# Mutating a minibinder against a putative Halorubrum transcriptional regulator

The target is a putative transcriptional regulator from Halorubrum, possibly a single domain of it.

Target sequence: MTQKTSKRKSDWEQSGAPEINEYEEKRELLHEITQDTRFDLIQTILMHPDQLPSLNEVEYMHPDRSKATLREHLEKLCSLGIVDKLKLPKERQTRDSPKVFYGISDQGRDILSEFGLLDVENTLQYLYENMEKSDKIKRYEDAPRPSRD

Starting minibinder: SKKEEIRKLIKELNEEAKKGVKEFKEFNKDGKPNEIRYLIDAVRKGLRKIFLYYFEILHEEKIEKLKKKKK

A model of the two together, with the target as the first chain:
């Protein structure tokens, strides 16, 4: 049932004021980022030691999802302006190392901070540090990454 | 306030997560695999629930504001 109707929404939906338009845009954005897989992905990015995982590192944390599905959700988060997709410059690329990485954008961090979700960053990273990891994932963690400045 | 309530819930979740890791390390010195994954999953689900709760509060607050501005 996709009953988006709310009797409580009718009064302000009729106004058309700039405040209402900003609220509606924010509400739609929050709805999009709270989809189960996408919200899990946001937290996976935050728990990475550099907060900038490659797709393979993301996949490791989501064994119940295909790489294609994870990429699709990450691209959606990028289109929403919540996640940045960063590429190593070609001169820094090496064989057998990741080339593309995902990080939370400035806009994404602003939204997450508003709810206090960034207060959990250290805890998420602490959990990740204490998780057993394959040698392959440990190698990916040591791989070069682009700058976020 | 409702925002302070949300931050308190997040603090409680942080404390439970850290306690869980400590208990895991003390109980499973022999390296039982991947119990931390279950704690991670629980923390992620808990954070999502807290976030959705705050979203509803924000919605209710906005609606009340609009009712006050209506003349």
């Amino acid at each position: 049932m996709t009953q988006k109707t709310s009797k409580r929404k009718s009064d302000w939906e009729q106004s058309g004021a700039p405040e209402i338009n900003e609220y509606e845009e924010k509400r739609e954005l929050l709805h999009e980022i709270t989809q189960d897989t996408r919200f899990d992905l946001i937290q996976t990015i935050l728990m990475h030691p550099d907060q900038l995982p490659s797709l393979n590192e993301v996949e490791y944390m989501h064994p119940d999802r295909s790489k294609a599905t994870l990429r699709e959700h990450l691209e959606k988060l990028c289109s929403l302006g919540i996640v940045d997709k960063l590429k190593l410059p070609k001169e820094r690329q090496t064989r057998d190392s990741p080339k593309v990485f995902y990080g939370i954008s400035d806009q994404g961090r602003d939204i997450l901070s508003e709810f206090g979700l960034l207060d959990v960053e250290n805890t998420l990273q602490y959990l990740y540090e204490n998780m057993e990891k394959s040698d392959k994932i440990k190698r990916y963690e040591d791989a070069p990454r682009p700058s976020r400045d | 306030s409702k925002k302070e309530e949300i931050r308190k819930l997040i603090k409680e979740l942080n404390e439970e997560a850290k306690k869980g890791v400590k208990e895991f390390k003390e109980f499973n010195k022999d390296g039982k695999p991947n119990e931390i994954r279950y704690l991670i999953d629980a923390v992620r689900k808990g954070l999502r629930k807290i976030f959705l709760y705050y979203f509803e509060i924000l919605h209710e607050e906005k609606i009340e504001k609009l009712k006050k501005k209506k003349k």

All structures and binding effects here are model predictions rather than measurements, and experiments might show something different.

## R48W

R48W is predicted to bind much worse than the starting design, which remains the parent sequence, the basis for mutation and comparison. In the binder's second helix, R48 hydrogen-bonds to the backbone of target T34, lies against F39 and forms a salt bridge with D36. Tryptophan keeps the T34 and F39 contacts but loses D36, and binder I40 leaves target M47 and M61. A bulky, neutral ring seems poorly suited to this acidic spot.

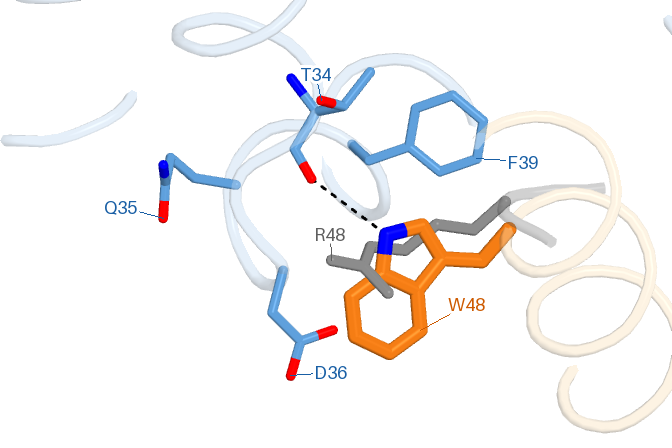
R48W beside target T34, Q35, D36 and F39, with the old side chain in gray, the new one in orange and target residues in blue. These views use one predicted model apiece and draw its polar contacts as dashes; the description keeps to bonds found in a majority of the models.

## A17F

A17F ranks lower than the parent sequence. In the binder's first helix, the small A17 rests against target L127, whereas phenylalanine loses that contact and only grazes T123. The ring probably cannot fit where the methyl group sits, and new hydrogen bonds from binder R7 and R44 do not compensate.

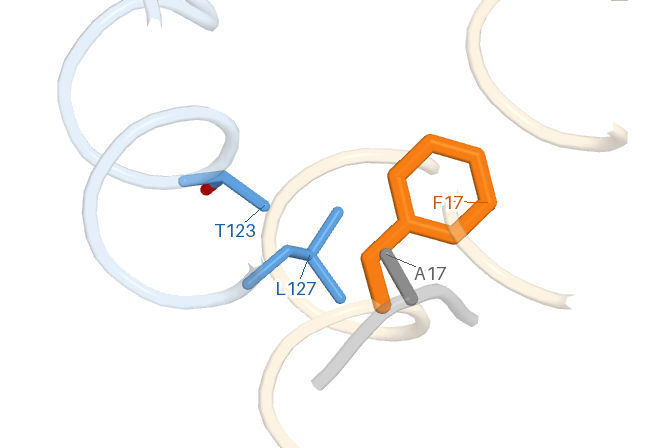
A17F with target T123 and L127.

## R37S

R37S is predicted to impair binding. From the second helix, binder R37 reaches the backbone of target Y60 with a hydrogen bond and lies along M131. Serine makes no lasting contact with the target, presumably because it is too short to span the gap.

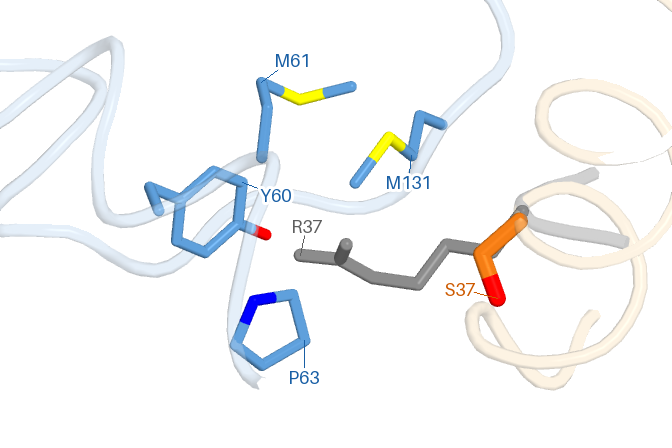
R37S with target Y60, M61, P63 and M131.

## F55I

F55I is predicted to improve binding and becomes the parent sequence. In the second helix, F55 touches target R27 and L30; isoleucine keeps L30 and exchanges R27 for H31. Target R27 then forms a salt bridge with binder E56 and gives up its hydrogen bond to binder H59. The smaller side chain may preserve hydrophobic contact while freeing the arginine to pair with an acid.

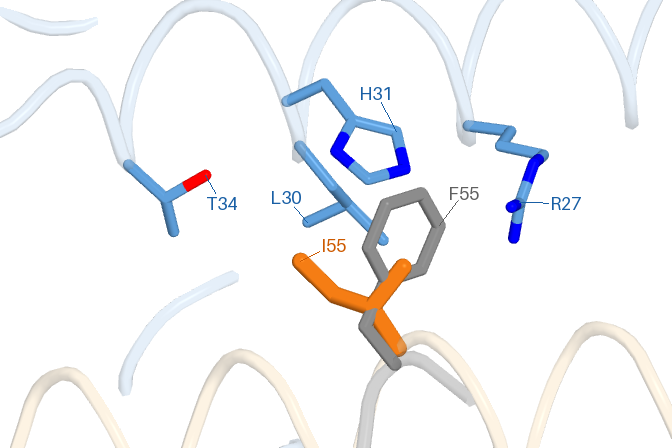
F55I with target R27, L30, H31 and T34.

## R7D and I10E

Together, R7D and I10E rank far lower than the parent sequence. On the first helix, binder R7 forms a salt bridge with target D119, and I10 covers target F115 and G116. D7 has no stable partner, while E10 brings a negative charge close to D119. Replacing attraction with repulsion and removing a hydrophobic contact could both matter, and this variant cannot separate them.

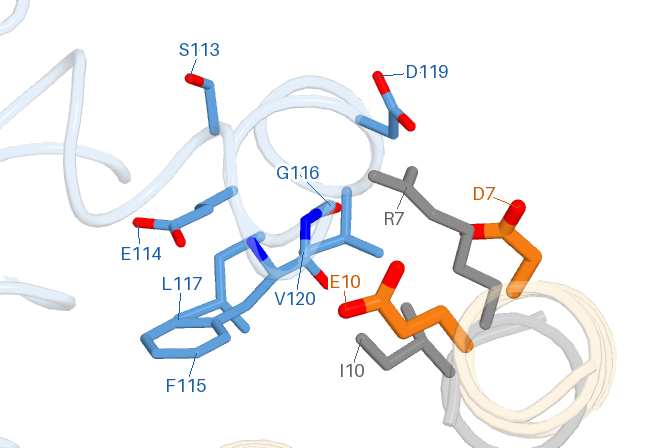
R7D and I10E with target S113 to L117, D119 and V120.

## I36T

I36T is predicted to bind much worse. Binder I36, early in the second helix, contacts target N130 and M131, while threonine sits against L127 and M131. Farther away, binder I6 and I10 lose target F115. A smaller, more polar residue may cover this site less well, although the local change seems modest for so large an effect.

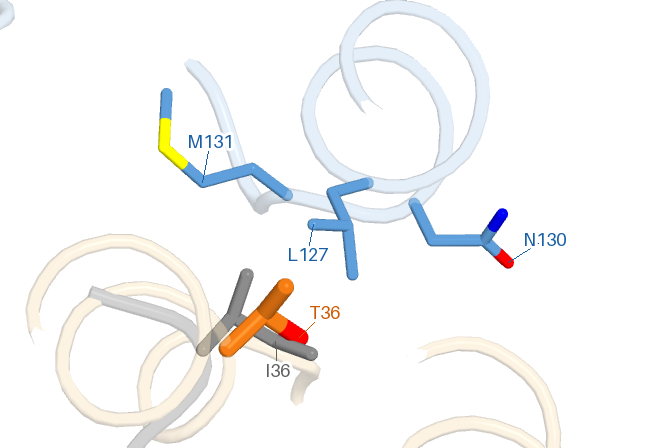
I36T with target L127, N130 and M131.

## L47P

L47P ranks far lower, and the model cannot place this variant reliably on the target. Binder L47 nestles against target Q43, L117 and V120 from the middle of the second helix. Proline lacks a backbone amide hydrogen and restricts the chain, so it probably distorts the helix as well as removing leucine's hydrophobic surface.

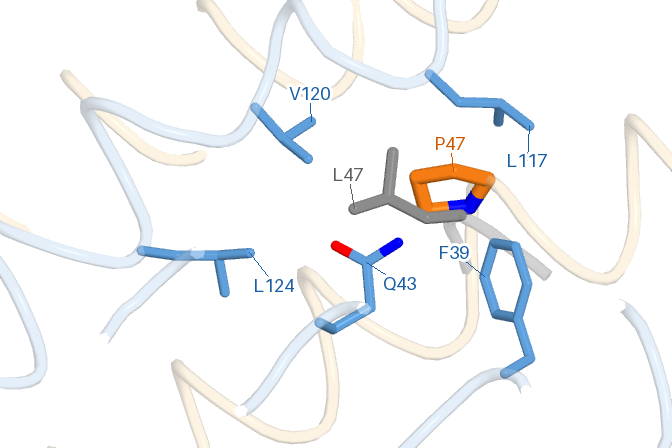
L47P with target F39, Q43, L117, V120 and L124.

## H59F

H59F is predicted to impair binding. Late in the second helix, binder H59 hydrogen-bonds to target Y23 and leans on R27. Phenylalanine touches Y23, R27 and L30 but cannot form that bond, and binder I6 and I10 lose target F115. The added hydrophobic contact apparently does not repay these losses in this parent sequence.

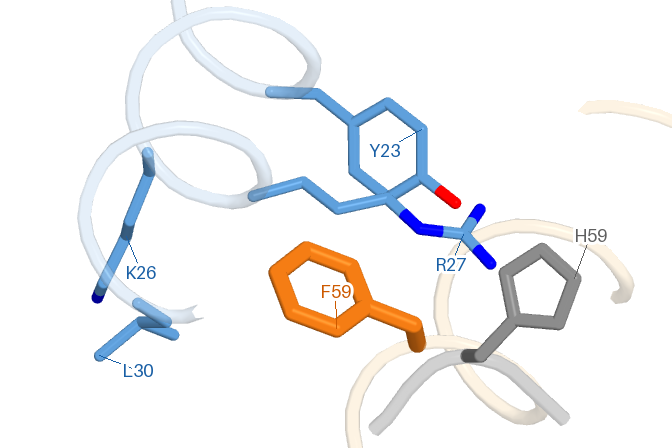
H59F with target Y23, K26, R27 and L30.

## I40K and F51D

The variant carrying I40K and F51D is predicted to bind far worse, and its position on the target is uncertain. Both sites lie on the second helix: binder I40 meets target M47, M61, L127 and M131, and binder F51 meets target L30, I33, T34, F39 and F115. Each mutation puts a charge into a largely hydrophobic patch, where shedding water is costly. Either or both could be responsible.

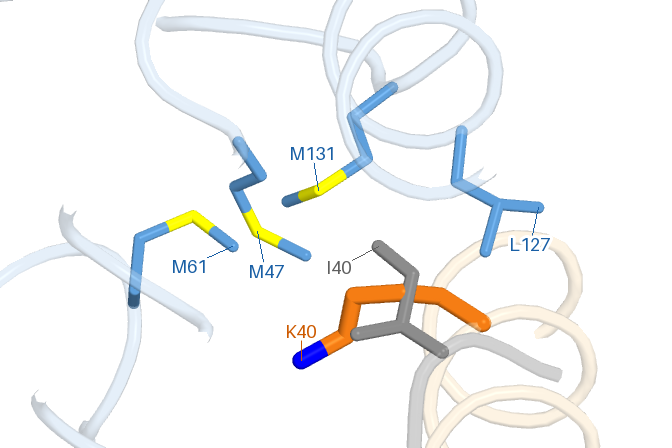
I40K with target M47, M61, L127 and M131.

## L58P

L58P ranks far lower than the parent sequence. Binder L58 only brushes target Y23 and L30, and proline makes no persistent contact, so direct interactions explain little. Proline more likely disturbs the second helix. That would fit the distant losses, as binder I6 and I10 leave target F115 and binder I40 leaves target M131.

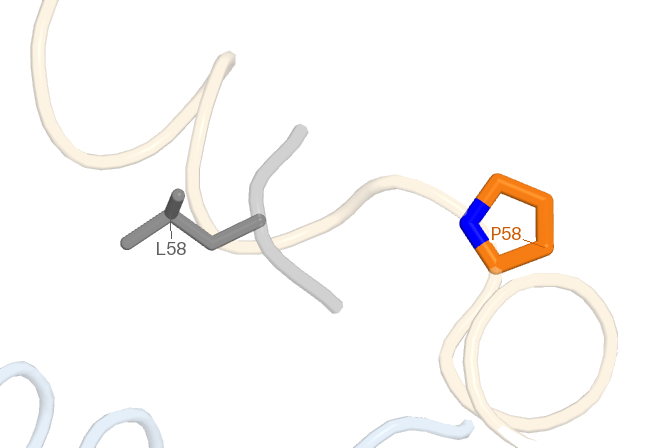
L58P, with the old binder laid onto the new pose and no target residue near enough to draw.

## Y54L

Y54L is predicted to bind worse. From the second helix, binder Y54 lies against the target loop at E114 and F115 and hydrogen-bonds to E114. Leucine keeps F115 and reaches L30, but has no polar group to offer E114. Losing that bond may account for the decline, even though binder K3 gains a salt bridge to the same glutamate.

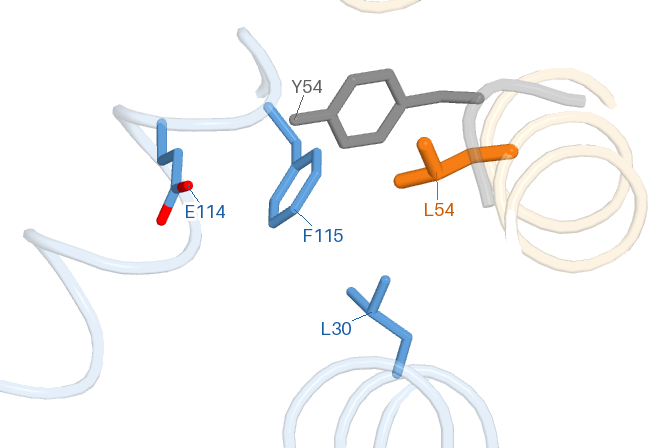
Y54L with target L30, E114 and F115.

## K25T and L47E

Combining K25T with L47E is predicted to impair binding severely and leaves no dependable model of the complex. In the parent sequence, K25 of the first helix hydrogen-bonds to target N130, and binder L47 contacts target Q43, L117 and V120. Threonine may be too short for N130, and glutamate would place a charge against hydrophobic side chains. Their separate effects are unknown.

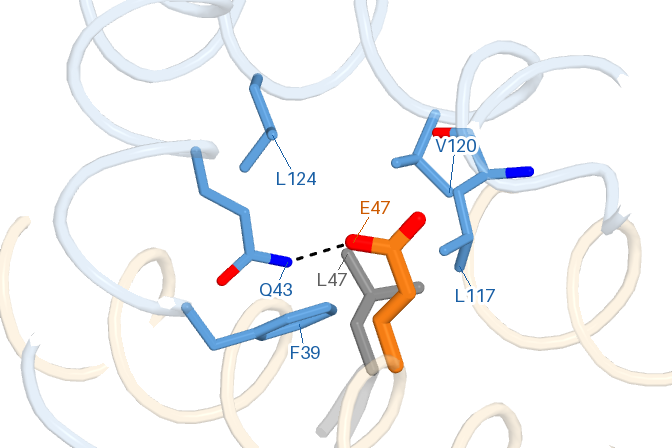
L47E with target F39, Q43, L117, V120 and L124.

## R7K and F51E

The R7K and F51E variant ranks far lower. Although lysine keeps the positive charge, it does not maintain binder R7's salt bridge with target D119. Binder E51 touches and hydrogen-bonds to target T34 but abandons L30, I33, F39 and F115. Exchanging that hydrophobic cluster for a polar contact is a plausible cause, though R7K may contribute.

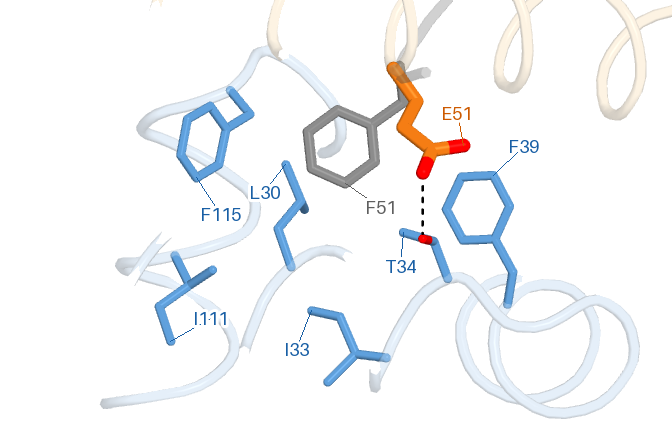
F51E with target L30, I33, T34, F39, I111 and F115.

## I40W and K62L

With I40W and K62L, the design is predicted to bind much worse. Binder W40 keeps target M47, L127 and M131 but loses M61. Toward the end of the second helix, L62 trades lysine's salt bridge with target E19 and contact with Y23 for contacts with I20 and E24. Binder V21 and K25 also lose target N130, and binder V43 loses target L127. The large ring may push this region apart, but neither mutation is tested alone.

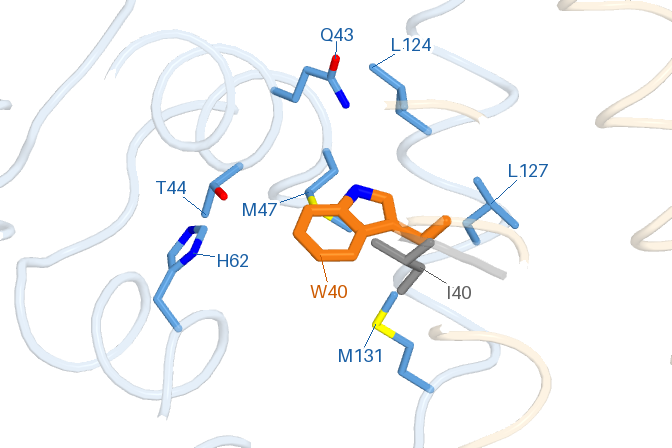
I40W with target Q43, T44, M47, H62, L124, L127 and M131.

## F51L

F51L is predicted to impair binding sharply. Leucine at binder position 51 still touches target T34, F39 and F115, but no longer reaches L30 or I33. Because this single mutation keeps the side chain hydrophobic, it suggests that the site also needs the size or flat shape of an aromatic ring.

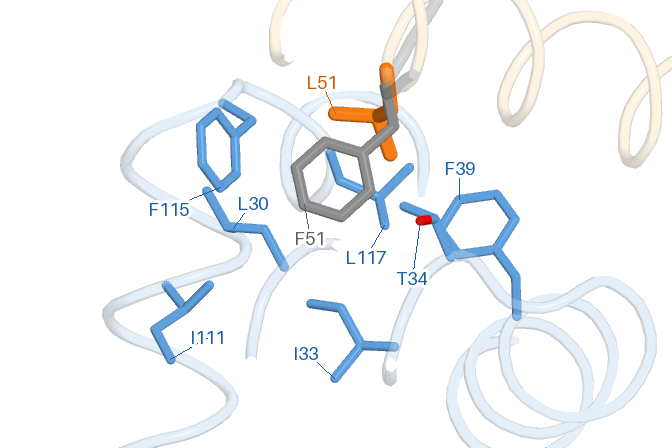
F51L with target L30, I33, T34, F39, I111, F115 and L117.

## R48H and F51W

R48H with F51W ranks lower than the parent sequence. Binder H48 retains arginine's hydrogen bond to the backbone of target T34 and its contacts with D36 and F39. Binder W51 keeps all of phenylalanine's partners, adds target L112 and L117, and hydrogen-bonds to T34. These local contacts do not explain the decline. The loss of charge at position 48 may matter, as may the departure of binder I6 and I10 from target F115.

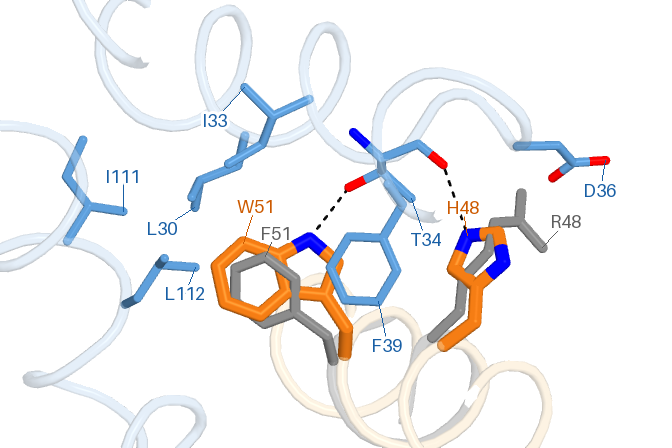
R48H and F51W with target L30, I33, T34, D36, F39, I111 and L112.

## R44F and L47M

R44F with L47M is predicted to bind better, and both mutations pass into the parent sequence. In the middle of the second helix, F44 gives up arginine's hydrogen bond to target T44, keeps target D40, Q43 and M47, and adds L124. Its backbone still hydrogen-bonds to Q43. Binder M47 preserves leucine's contacts with target Q43, L117 and V120.

The first helix also adjusts, with binder K3 and R7 meeting target F115 and binder I10 moving to target L117. Fuller hydrophobic coverage may explain the gain, but neither mutation can be credited alone.

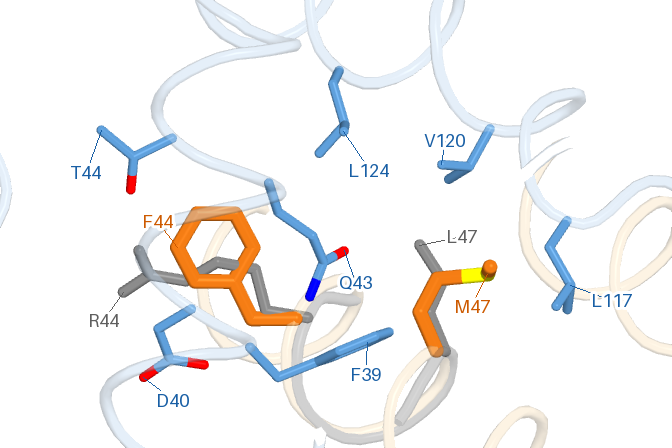
R44F and L47M with target F39, D40, Q43, T44, L117, V120 and L124.

## I36M and H59F

I36M with H59F ranks about level with the parent sequence, which is retained. Binder M36 keeps target N130 and M131 and adds L127, while binder F59 keeps target R27 and adds Y23. H59F alone ranks lower in the earlier background, but here H59 has no hydrogen bond to Y23 to lose. The mutation may therefore cost less now, or I36M may offset it.

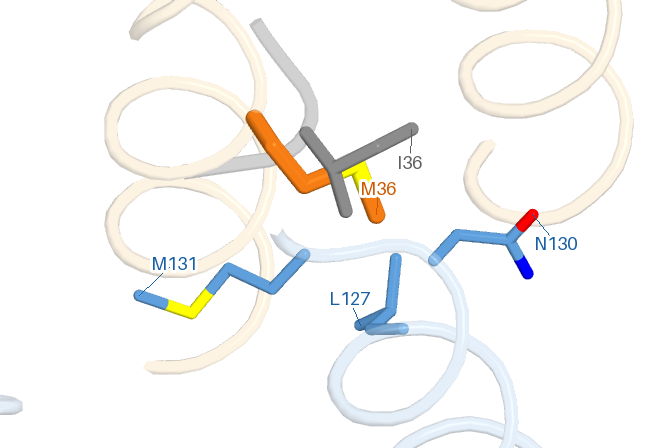
I36M with target L127, N130 and M131.

## Y54R

Y54R is predicted to leave binding essentially unchanged and is not carried forward. Arginine loses tyrosine's contacts with target L30 and L117 but stays against F115 and hydrogen-bonds to the backbone of E114. Binder K45 gains a salt bridge with target D36, while binder K3, I6 and R7 leave F115. Set beside Y54L, this suggests that a hydrogen bond to the loop matters more than an aromatic ring.

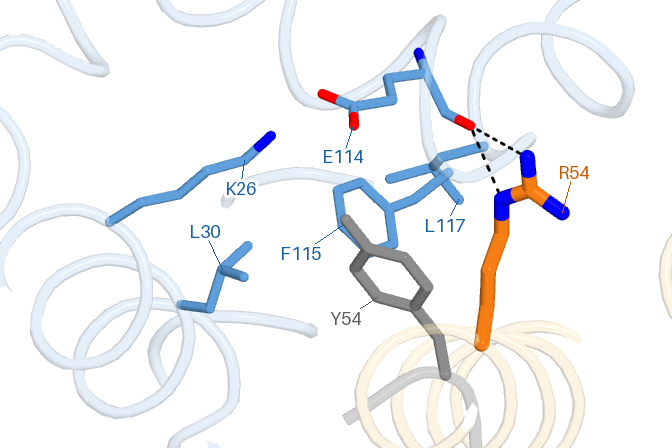
Y54R with target K26, L30, E114, F115 and L117.

## The final design

The best design carries F55I, R44F and L47M. It is predicted to bind far better than the starting minibinder, and its interface is modelled with confidence.

Final sequence: SKKEEIRKLIKELNEEAKKGVKEFKEFNKDGKPNEIRYLIDAVFKGMRKIFLYYIEILHEEKIEKLKKKKK

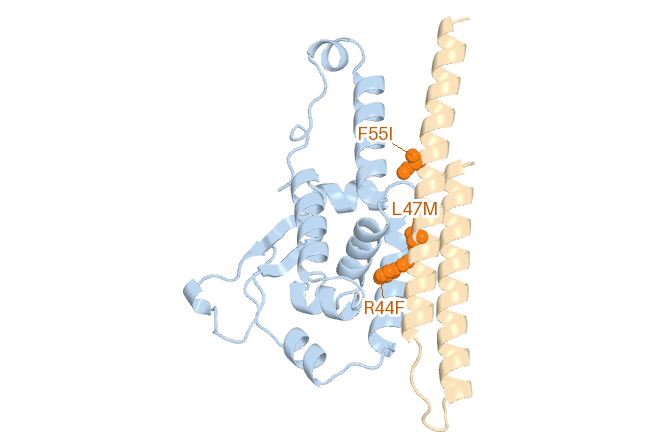
The whole final complex, with the target in pale blue, the binder in pale orange and the side chains that differ from the start as orange spheres.

## What the predictions favor

The predictions favor a hydrophobic face along the binder's second helix. Position 51 does best with phenylalanine, which spans target L30, I33, T34 and F39 as even leucine does not. Binder F44 and M47, supported only as a pair, cover target Q43, L117, V120 and L124. Isoleucine suits position 40 against target M47, M61 and L127, and is preferred to phenylalanine at position 55. Position 36 favors a sizeable hydrophobic residue over threonine, whereas position 17 favors alanine over a large ring.

Around this face, the predictions favor polar side chains with reach: binder R37 to the backbone of target Y60, binder R48 beside target T34 and D36, and tyrosine or arginine at position 54 bonding to target E114. Binder R7 pairs with target D119 and seems worth keeping, although it is only changed alongside other mutations.

The predictions disfavor proline within the second helix and tryptophan at position 48. Variants with charges at hydrophobic positions 40, 47 or 51, or with acids near target D119, also rank far lower, though each carries a pair of mutations. Extra contacts alone do not ensure better predicted binding, so each mutation should be judged by its effect on the whole interface.